# Fitting a helical minibinder to a UPF0311 protein

A protein surface that mixes oily side chains with charged ones asks two things of a binder. Its nonpolar patches need covering, while its charged groups need either a polar partner or continued access to water. This site poses that problem, with valines, leucines and prolines lying among arginines and acidic residues.

The target is the UPF0311 protein SAMN05216303_105319 from Pseudomonadota, possibly just one domain of it, and the binder is a helical miniprotein of 87 residues. All structures and outcomes here come from computer prediction, not from measurement.

Target sequence: MIELNDDQQPHWLPDMPPQFEFAFHMRVVTGPISRLQQINGGGSDMLMMTIDGGDVRGPRVSGKLMPGGTEWPLVYPDGVSRIDARYSFVCDDGTVIGVRNSGFRRGPPEVMVRLLSRREVVDARDYYFRTWSMFDAPAGPHQWLGQTVFVGIGERHPDLLHLRYYAML

Starting binder: MTDEEIREAFEEVVEEIEGGDYDDALERMRKVLRKLLKKNGGNKFSALFFILEFAQEQNVDDELQTIIIKQFLKAMKEYDAENDDDD

Computed backbone of the complex, before any changes:
Amino acid sequence: MIELNDDQQPHWLPDMPPQFEFAFHMRVVTGPISRLQQINGGGSDMLMMTIDGGDVRGPRVSGKLMPGGTEWPLVYPDGVSRIDARYSFVCDDGTVIGVRNSGFRRGPPEVMVRLLSRREVVDARDYYFRTWSMFDAPAGPHQWLGQTVFVGIGERHPDLLHLRYYAML
Amino acid sequence: MTDEEIREAFEEVVEEIEGGDYDDALERMRKVLRKLLKKNGGNKFSALFFILEFAQEQNVDDELQTIIIKQFLKAMKEYDAENDDDD
């Protein structure tokens, strides 16, 4: 066990919440849920759905989602979904951006049943849908996407996900 | 119980809903839910995913799927109330 003492304090690190700036909004078109077999002897369900398209709109970036991506949620016995998605979008200038999206979706069981059934719009204030993302961007006007920490807030509709992203300053 | 036996019981739920026999459909959905829970270690979300899969296989329309999910929710809430409290 490594032991530290109380005089080992930071020089600067702020004692305030980090600041965030709106970056862009994504609309993500997903295919039907495919159920893979349960993991760990009935402990969790692995799901898969395709990412078929959509768009990105923001003050510094705009574009279209490319087809061919996938989302692989792992749903725990208590209903928490661990989000894992890999896809890409093409900016209006033709630059392709890679996306890795991670996070969690959870809520009361009856809310999650309605959400996962994809039969209605469920009020996003009734569940927790939060992500963090990493982007792969080439040098140039979009380079900042690959050099910034982003968090997102999500809203699931029957055929579409909304994700609003915020850059940590 | 086999996956096919559970699927056949679910098919009867769908037929009962289509025939307007909602009380019979709910009673049968309660039984389907209990069998899925027994099969899946009590995991309600696994049971939901089986129900969604069965509905896809039967090509049920949107309105019918909505009724099926309402029946499932009702059965699940009743199950939780029975098992959420003391003995």

The binder presents its third and fourth helices to the target. Helix 3 reaches the target's strands, around Arg35, Asp45, Leu47 and Val75. It also shares with helix 4 a helical stretch of the target from Pro109 to Ser117, which is followed by a loop carrying Arg119. Each variant is compared with the reference, meaning the best design so far, initially the starting binder.

Variant 1. Leu73→Ala shortens a side chain on binder helix 4 that lies against the target's Glu110, Val113 and Arg114. The variant ranks lower and is set aside. No reliable bound structure emerges, so the explanation is an inference: alanine's methyl group is probably too short to cover the valine and the carbon stems of its charged neighbours.

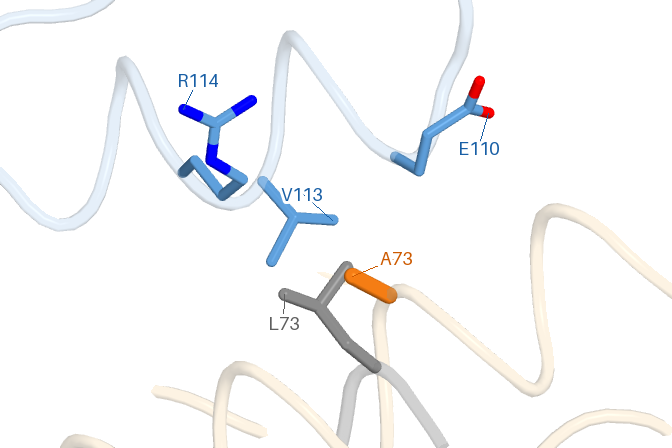
Leu73→Ala near Glu110, Val113 and Arg114, with the old side chain in gray, the new one in orange and target residues in blue. Throughout, dashed lines are the polar contacts of just the one model drawn; the text goes by what most predictions agree on, which may be fewer bonds.

Variant 2. Glu53→Leu changes the helix 3 residue that forms a salt bridge with the target's Arg35. Predicted affinity falls sharply, and the complex cannot be modelled with confidence. Leucine suits a helix but has no charge and cannot accept a side-chain hydrogen bond, so the arginine likely loses a useful partner. Glu53 stays.

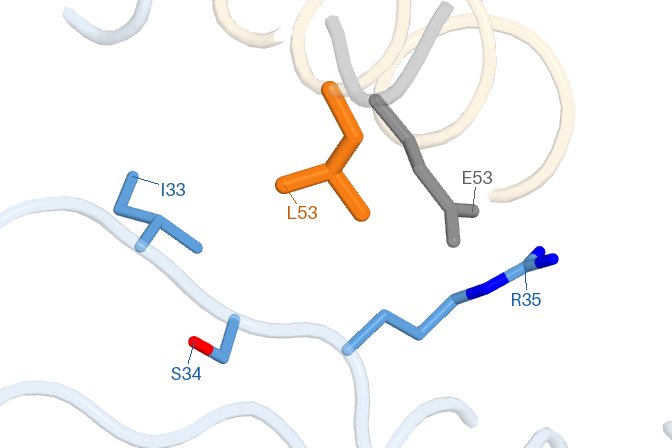
Glu53→Leu beside the target's Ile33, Ser34 and Arg35.

Variant 3. Phe49→Leu alters a helix 3 ring that nestles among the target's Arg35, Asp45, Leu47, Val75 and Leu116. This change is predicted to be harmful and is dropped. The binder's placement becomes uncertain. Leucine is still nonpolar, but it may be unable to reproduce the broad, flat surface that the ring offers these residues.

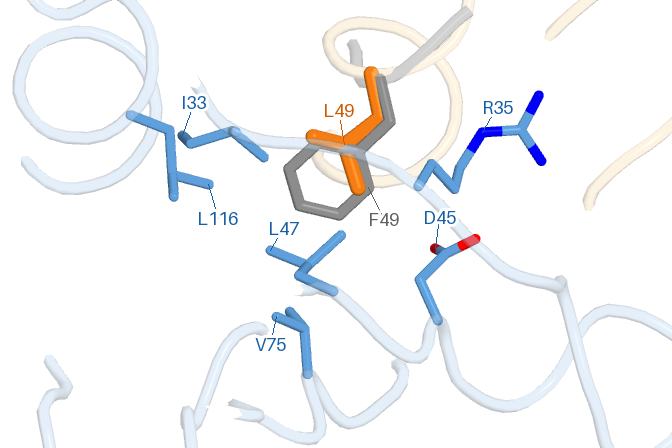
Phe49→Leu among the target's Arg35, Asp45, Leu47, Val75 and Leu116.

Variant 4. Phe49→Trp puts a larger ring system in the same spot, between the target's strands and its Leu116. The variant ranks much lower, with no trustworthy binding geometry. A plausible reading is that the space accommodates a single ring and the fused pair crowds it.

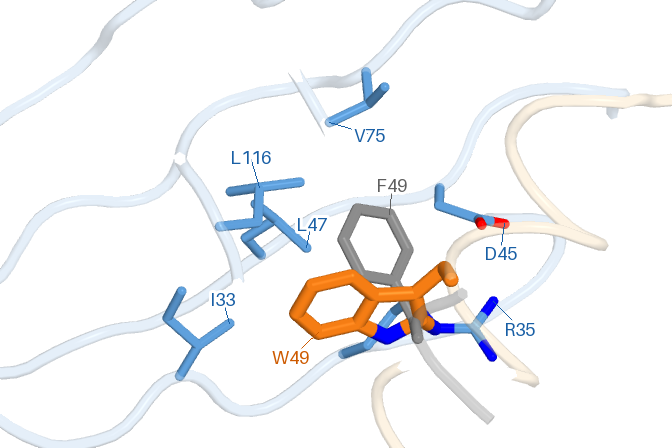
Phe49→Trp with the target's Arg35, Asp45, Leu47, Val75 and Leu116.

Variant 5. Ser46→Asn replaces a small helix 3 residue that hydrogen-bonds to the target's Gln38 and Asp45. The change is predicted to be harmless, but brings no clear gain and is not kept. Asparagine bonds to the target's Arg35 instead. Binder residues Phe45, Leu48 and Thr66 pick up contacts with the target's Val113, Ser117 and Arg119, respectively. Meanwhile the binder's Asp62 loses its salt bridge to that last arginine, and its Gln65 and Ile69 give up some packing. The gains and losses appear to cancel.

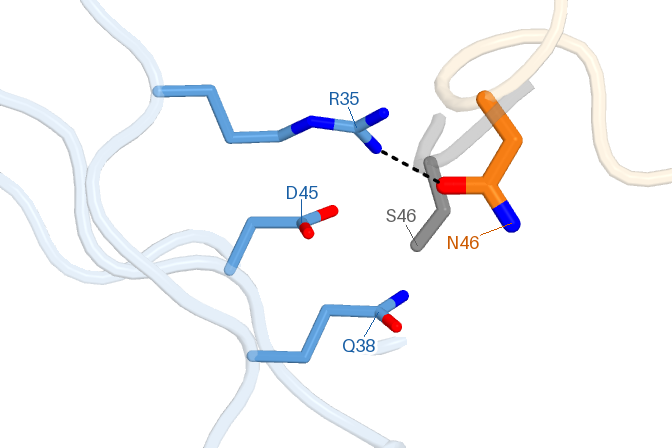
Ser46→Asn near the target's Arg35, Gln38 and Asp45.

Variant 6. Phe49→Asp puts a short acid in place of the ring that spans the target's Arg35, Asp45, Leu47, Val75 and Leu116. Predicted affinity hardly moves, and the reference stands. The aspartate gives up the nonpolar partners but rests against the target's Arg35 and forms a salt bridge with it. Elsewhere, the binder's Glu53 loses its own bridge to that arginine, Ser46 its bond to target Gln38, and Phe45 its contact with target Asp78. The new charge pair may compensate, suggesting that this position can engage the arginine through either a ring or a carboxylate.

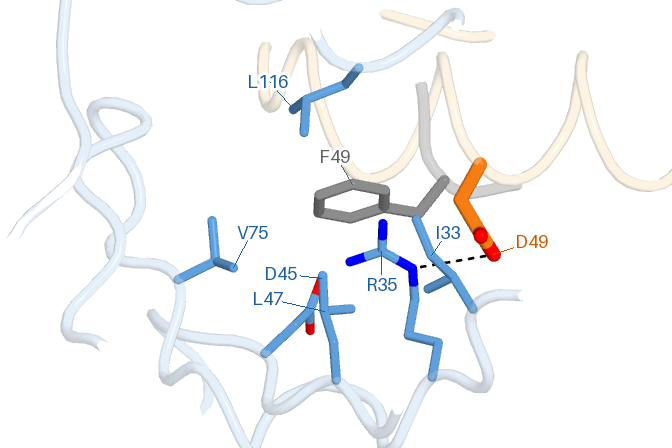
Phe49→Asp with the target's Arg35, Asp45, Leu47, Val75 and Leu116.

Variant 7. Leu73→Phe brings an aromatic ring to the helix 4 position facing the target's Glu110, Val113 and Arg114. The predicted effect is negative, and the bound arrangement is uncertain. Since alanine also ranks lower here, the position seems to favor leucine's intermediate size and branched shape.

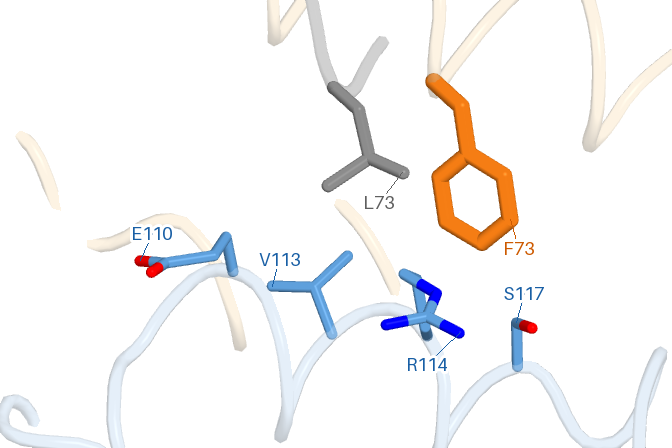
Leu73→Phe beside the target's Glu110, Val113, Arg114 and Ser117.

Variant 8. Leu73→Asp introduces a charge where the leucine covers the target's Val113, between Glu110 and Arg114. It is predicted to be very harmful, and no dependable complex results. Pairing with the arginine is conceivable, but the carboxylate would also sit near a like charge and shed water against a valine. Those costs probably dominate, and the leucine remains.

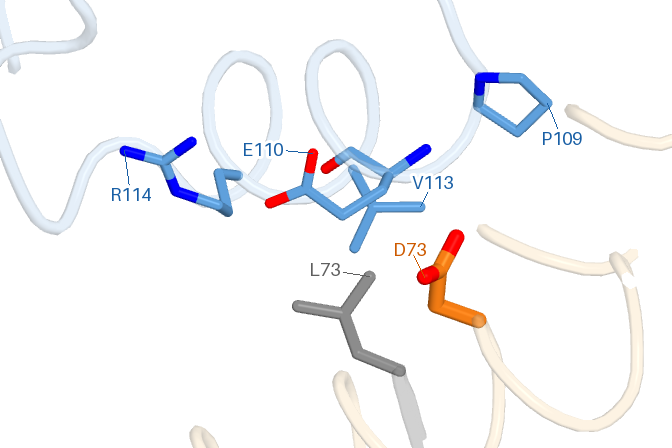
Leu73→Asp near the target's Pro109, Glu110, Val113 and Arg114.

Variant 9. Phe49→Ile places a side chain that branches near the backbone where the ring meets the target's Arg35, Leu47, Val75 and their neighbours. This variant ranks below the reference and has no convincing bound structure. Like leucine, isoleucine presumably offers neither the ring's flat face nor aspartate's compensating charge.

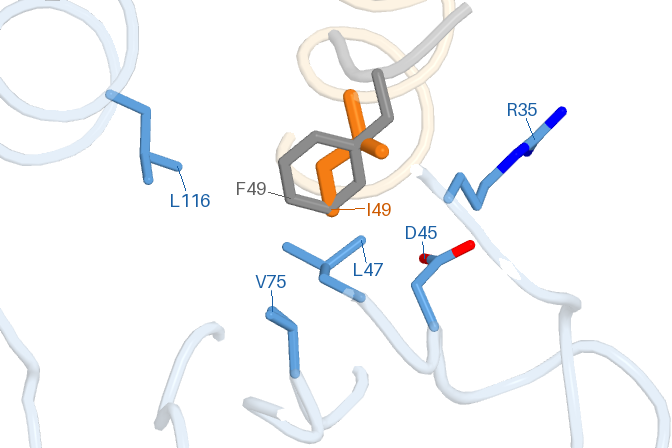
Phe49→Ile among the target's Arg35, Asp45, Leu47, Val75 and Leu116.

Variant 10. Gln65→Trp changes a helix 4 residue that leans on the target's Arg119 and hydrogen-bonds to it. The predicted effect is neutral, so the glutamine is retained. Tryptophan forgoes that bond but spreads across the target's Val113, Ser117 and Arg119. The binder's Val60 gains a backbone hydrogen bond to Arg119, its Leu52 reaches target Leu116, and its Leu48 trades that leucine for target Pro109. Binder Phe49 and Ile69 slip off target Asp45 and Ser117, respectively. There is room for bulk here, but the interface seems to rearrange without improving.

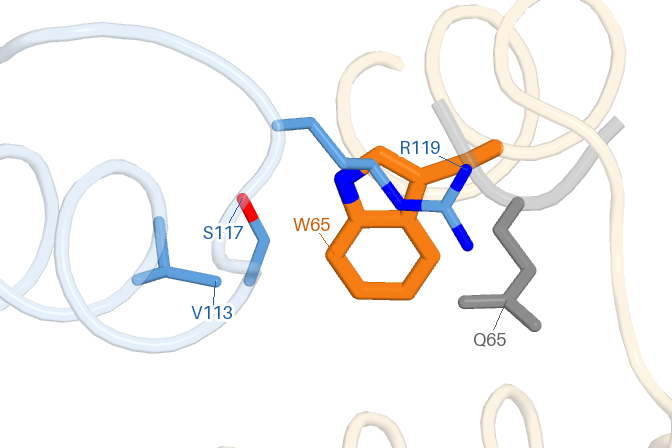
Gln65→Trp with the target's Val113, Ser117 and Arg119.

Variant 11. Phe49→Met offers a flexible, unbranched chain to the target residues around the ring, including Leu47, Val75 and Leu116. Predicted affinity falls, and the model cannot place the binder with confidence. Methionine can adapt to many cavities, but it joins leucine and isoleucine in suggesting that nonpolar character alone is not enough at this position.

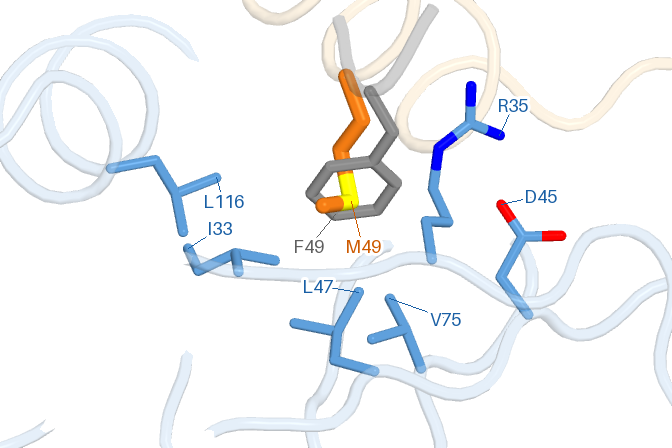
Phe49→Met with the target's Arg35, Asp45, Leu47, Val75 and Leu116.

Variant 12. Thr66→Glu puts an acid on helix 4, where threonine only grazes the target's Arg119. The variant ranks lower and is discarded, its binding geometry unresolved. The nearby opposite charge makes this hard to explain. One possibility is that the arginine, already paired with the binder's Asp62, has little use for another carboxylate.

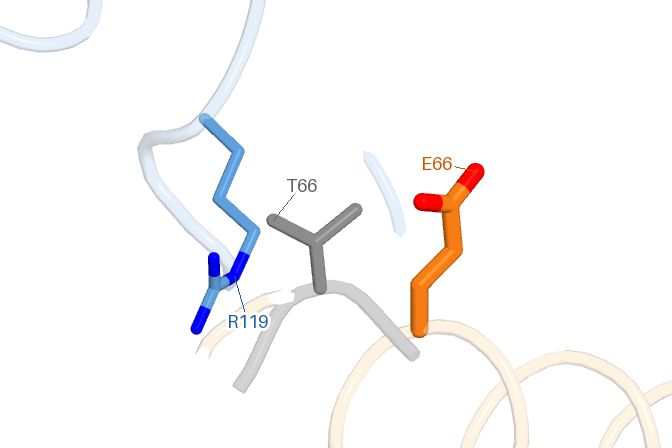
Thr66→Glu next to the target's Arg119.

Variant 13. Gln65→Arg exchanges the neutral amide that bonds to the target's Arg119 for a long, positively charged side chain. The predicted effect is strongly negative, with no reliable complex to inspect. Tryptophan is tolerated here, so size alone is an unlikely cause. Repulsion from the target's arginine is the simpler inference.

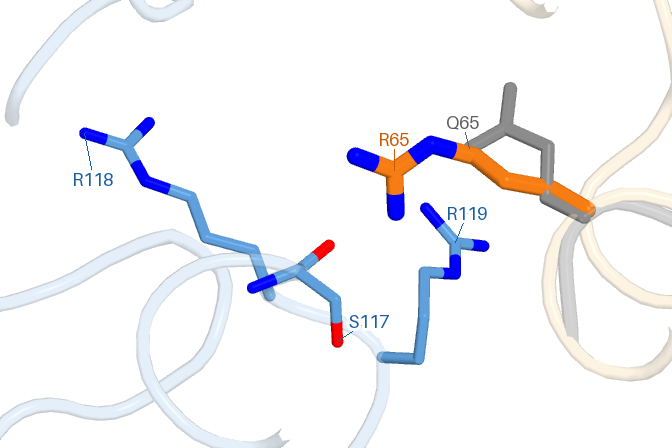
Gln65→Arg laid onto the earlier design's pose, near the target's Ser117, Arg118 and Arg119.

Variant 14. Phe49→Tyr adds a hydroxyl to the ring seated among the target's Arg35, Asp45, Leu47, Val75 and Leu116. Predicted affinity drops steeply, and the binder's position is left in doubt. The hydroxyl lengthens the ring and may be forced against nonpolar surface without a bonding partner. Aspartate is polar too, but is much shorter and can pair with the arginine.

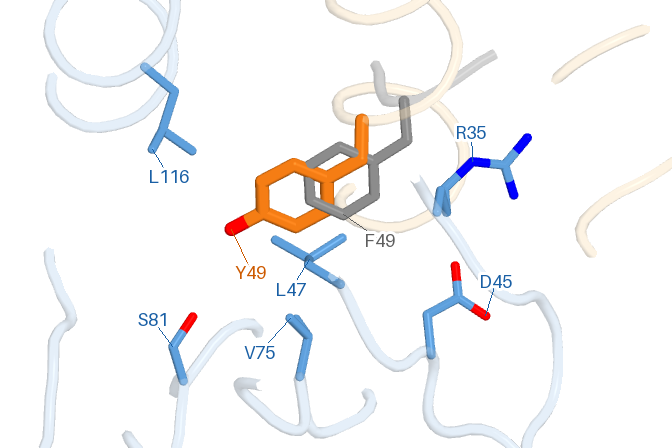
Phe49→Tyr among the target's Arg35, Asp45, Leu47, Val75, Ser81 and Leu116.

Variant 15. Phe49→Arg substitutes a positive charge for the ring that touches both Arg35 and Asp45 of the target, along with their nonpolar neighbours. It ranks far lower and yields no credible bound structure. The contrast with aspartate suggests that the target's arginine matters more here than its acid, and so long a side chain may also be crowded. The starting binder is still the reference.

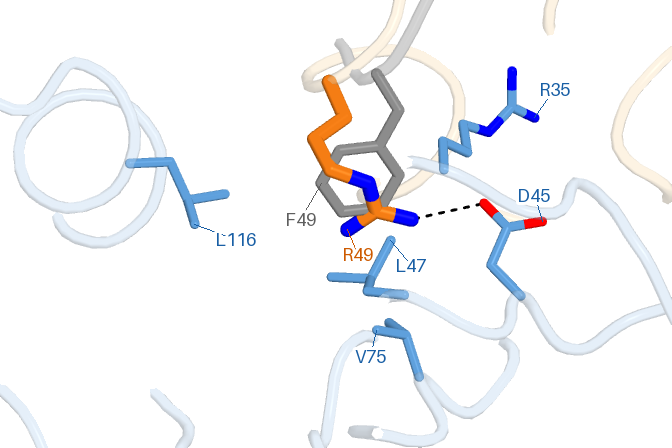
Phe49→Arg with the target's Arg35, Asp45, Leu47, Val75 and Leu116.

Variant 16. Leu48→Met changes a helix 3 residue lying on the target's Val113 and Leu116. This is predicted to be very helpful, and the variant becomes the reference. Methionine keeps the same partners, and the new contacts appear elsewhere. The binder's Asn43 hydrogen-bonds to the backbone of target Gly43, its Phe45 reaches target Val75, and its Asp62 adds a backbone hydrogen bond to target Arg119. The flexible, unbranched chain may let the whole binder settle more snugly, although the local contacts do not explain the size of the gain.

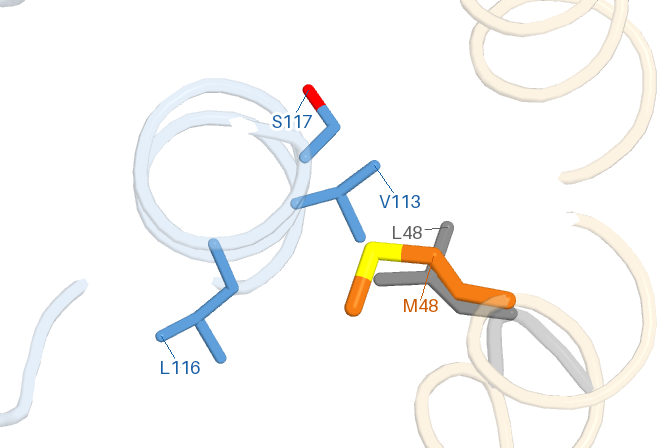
Leu48→Met against the target's Val113, Leu116 and Ser117.

Variant 17. Thr66→Asp, made with Met48 in place, changes the threonine at the fringe of the target's Arg119. Predicted affinity falls a long way, and the change is dropped. Aspartate does form a salt bridge with that arginine. However, the binder's Ile69 loses contact with it, while binder Phe45 and Phe49 lose target Val75 and Asp45, respectively. Both acids tried here rank lower, so an extra negative charge may draw the interface away from a better fit. A new salt bridge has to be weighed against what it displaces.

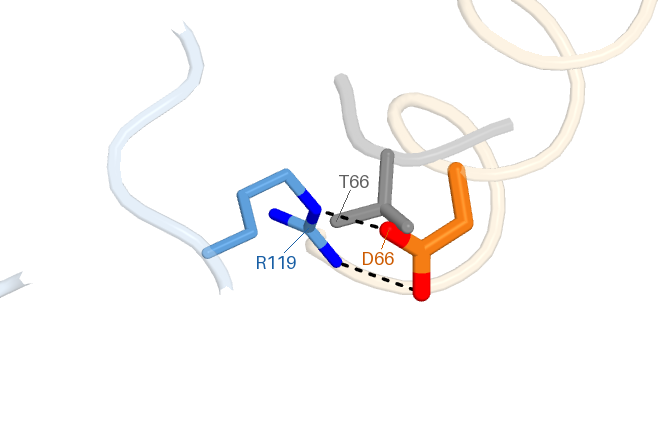
Thr66→Asp next to the target's Arg119.

Variant 18. Phe50→Thr, also made with Met48 in place, replaces a helix 3 ring that only brushes the target's Arg35. The variant ranks higher and becomes the reference. Threonine hydrogen-bonds to that arginine, and the binder's Ser46 gains a backbone hydrogen bond to it as well. The ring probably contributed little, whereas a small hydroxyl-bearing residue gives the arginine both room and a partner.

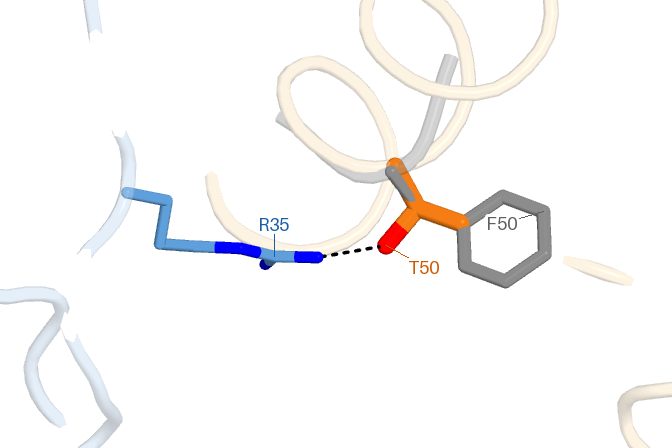
Phe50→Thr beside the target's Arg35.

The best design overall carries Leu48→Met + Phe50→Thr. It ranks far higher than the starting binder, and its interface is modelled with confidence.

Final binder: MTDEEIREAFEEVVEEIEGGDYDDALERMRKVLRKLLKKNGGNKFSAMFTILEFAQEQNVDDELQTIIIKQFLKAMKEYDAENDDDD

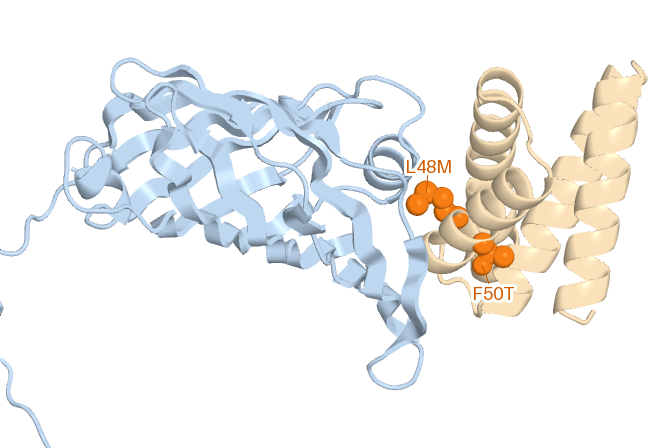
The whole final complex, with the target in pale blue, the binder in pale orange and the side chains that differ from the start as orange spheres.

The predictions favor a binder that covers the target's Val113 and Leu116 with well-fitted nonpolar side chains. In the final model, the binder's Phe45 and Met48 touch both, while its Phe72, Leu73 and Met76 gather around the valine. Methionine is preferred to leucine at binder position 48, and leucine to the smaller, aromatic and acidic alternatives at 73. Binder position 49, over the target's Leu47 and Val75, favors a plain phenyl ring. Only aspartate matches it among the replacements tried, apparently by pairing with the target's Arg35.

Around that arginine, the predictions favor an acid at binder position 53 and a small hydrogen-bonding residue at 50, with a small polar side chain at 46. The target's Arg119 appears well served by the binder's Asp62 and the uncharged Gln65, Thr66 and Ile69. The changes to avoid, by these predictions, are a positive charge at binder positions 49 or 65, a larger ring or aliphatic chain at 49, an acid at 66 or 73, and a nonpolar replacement for the acid at 53.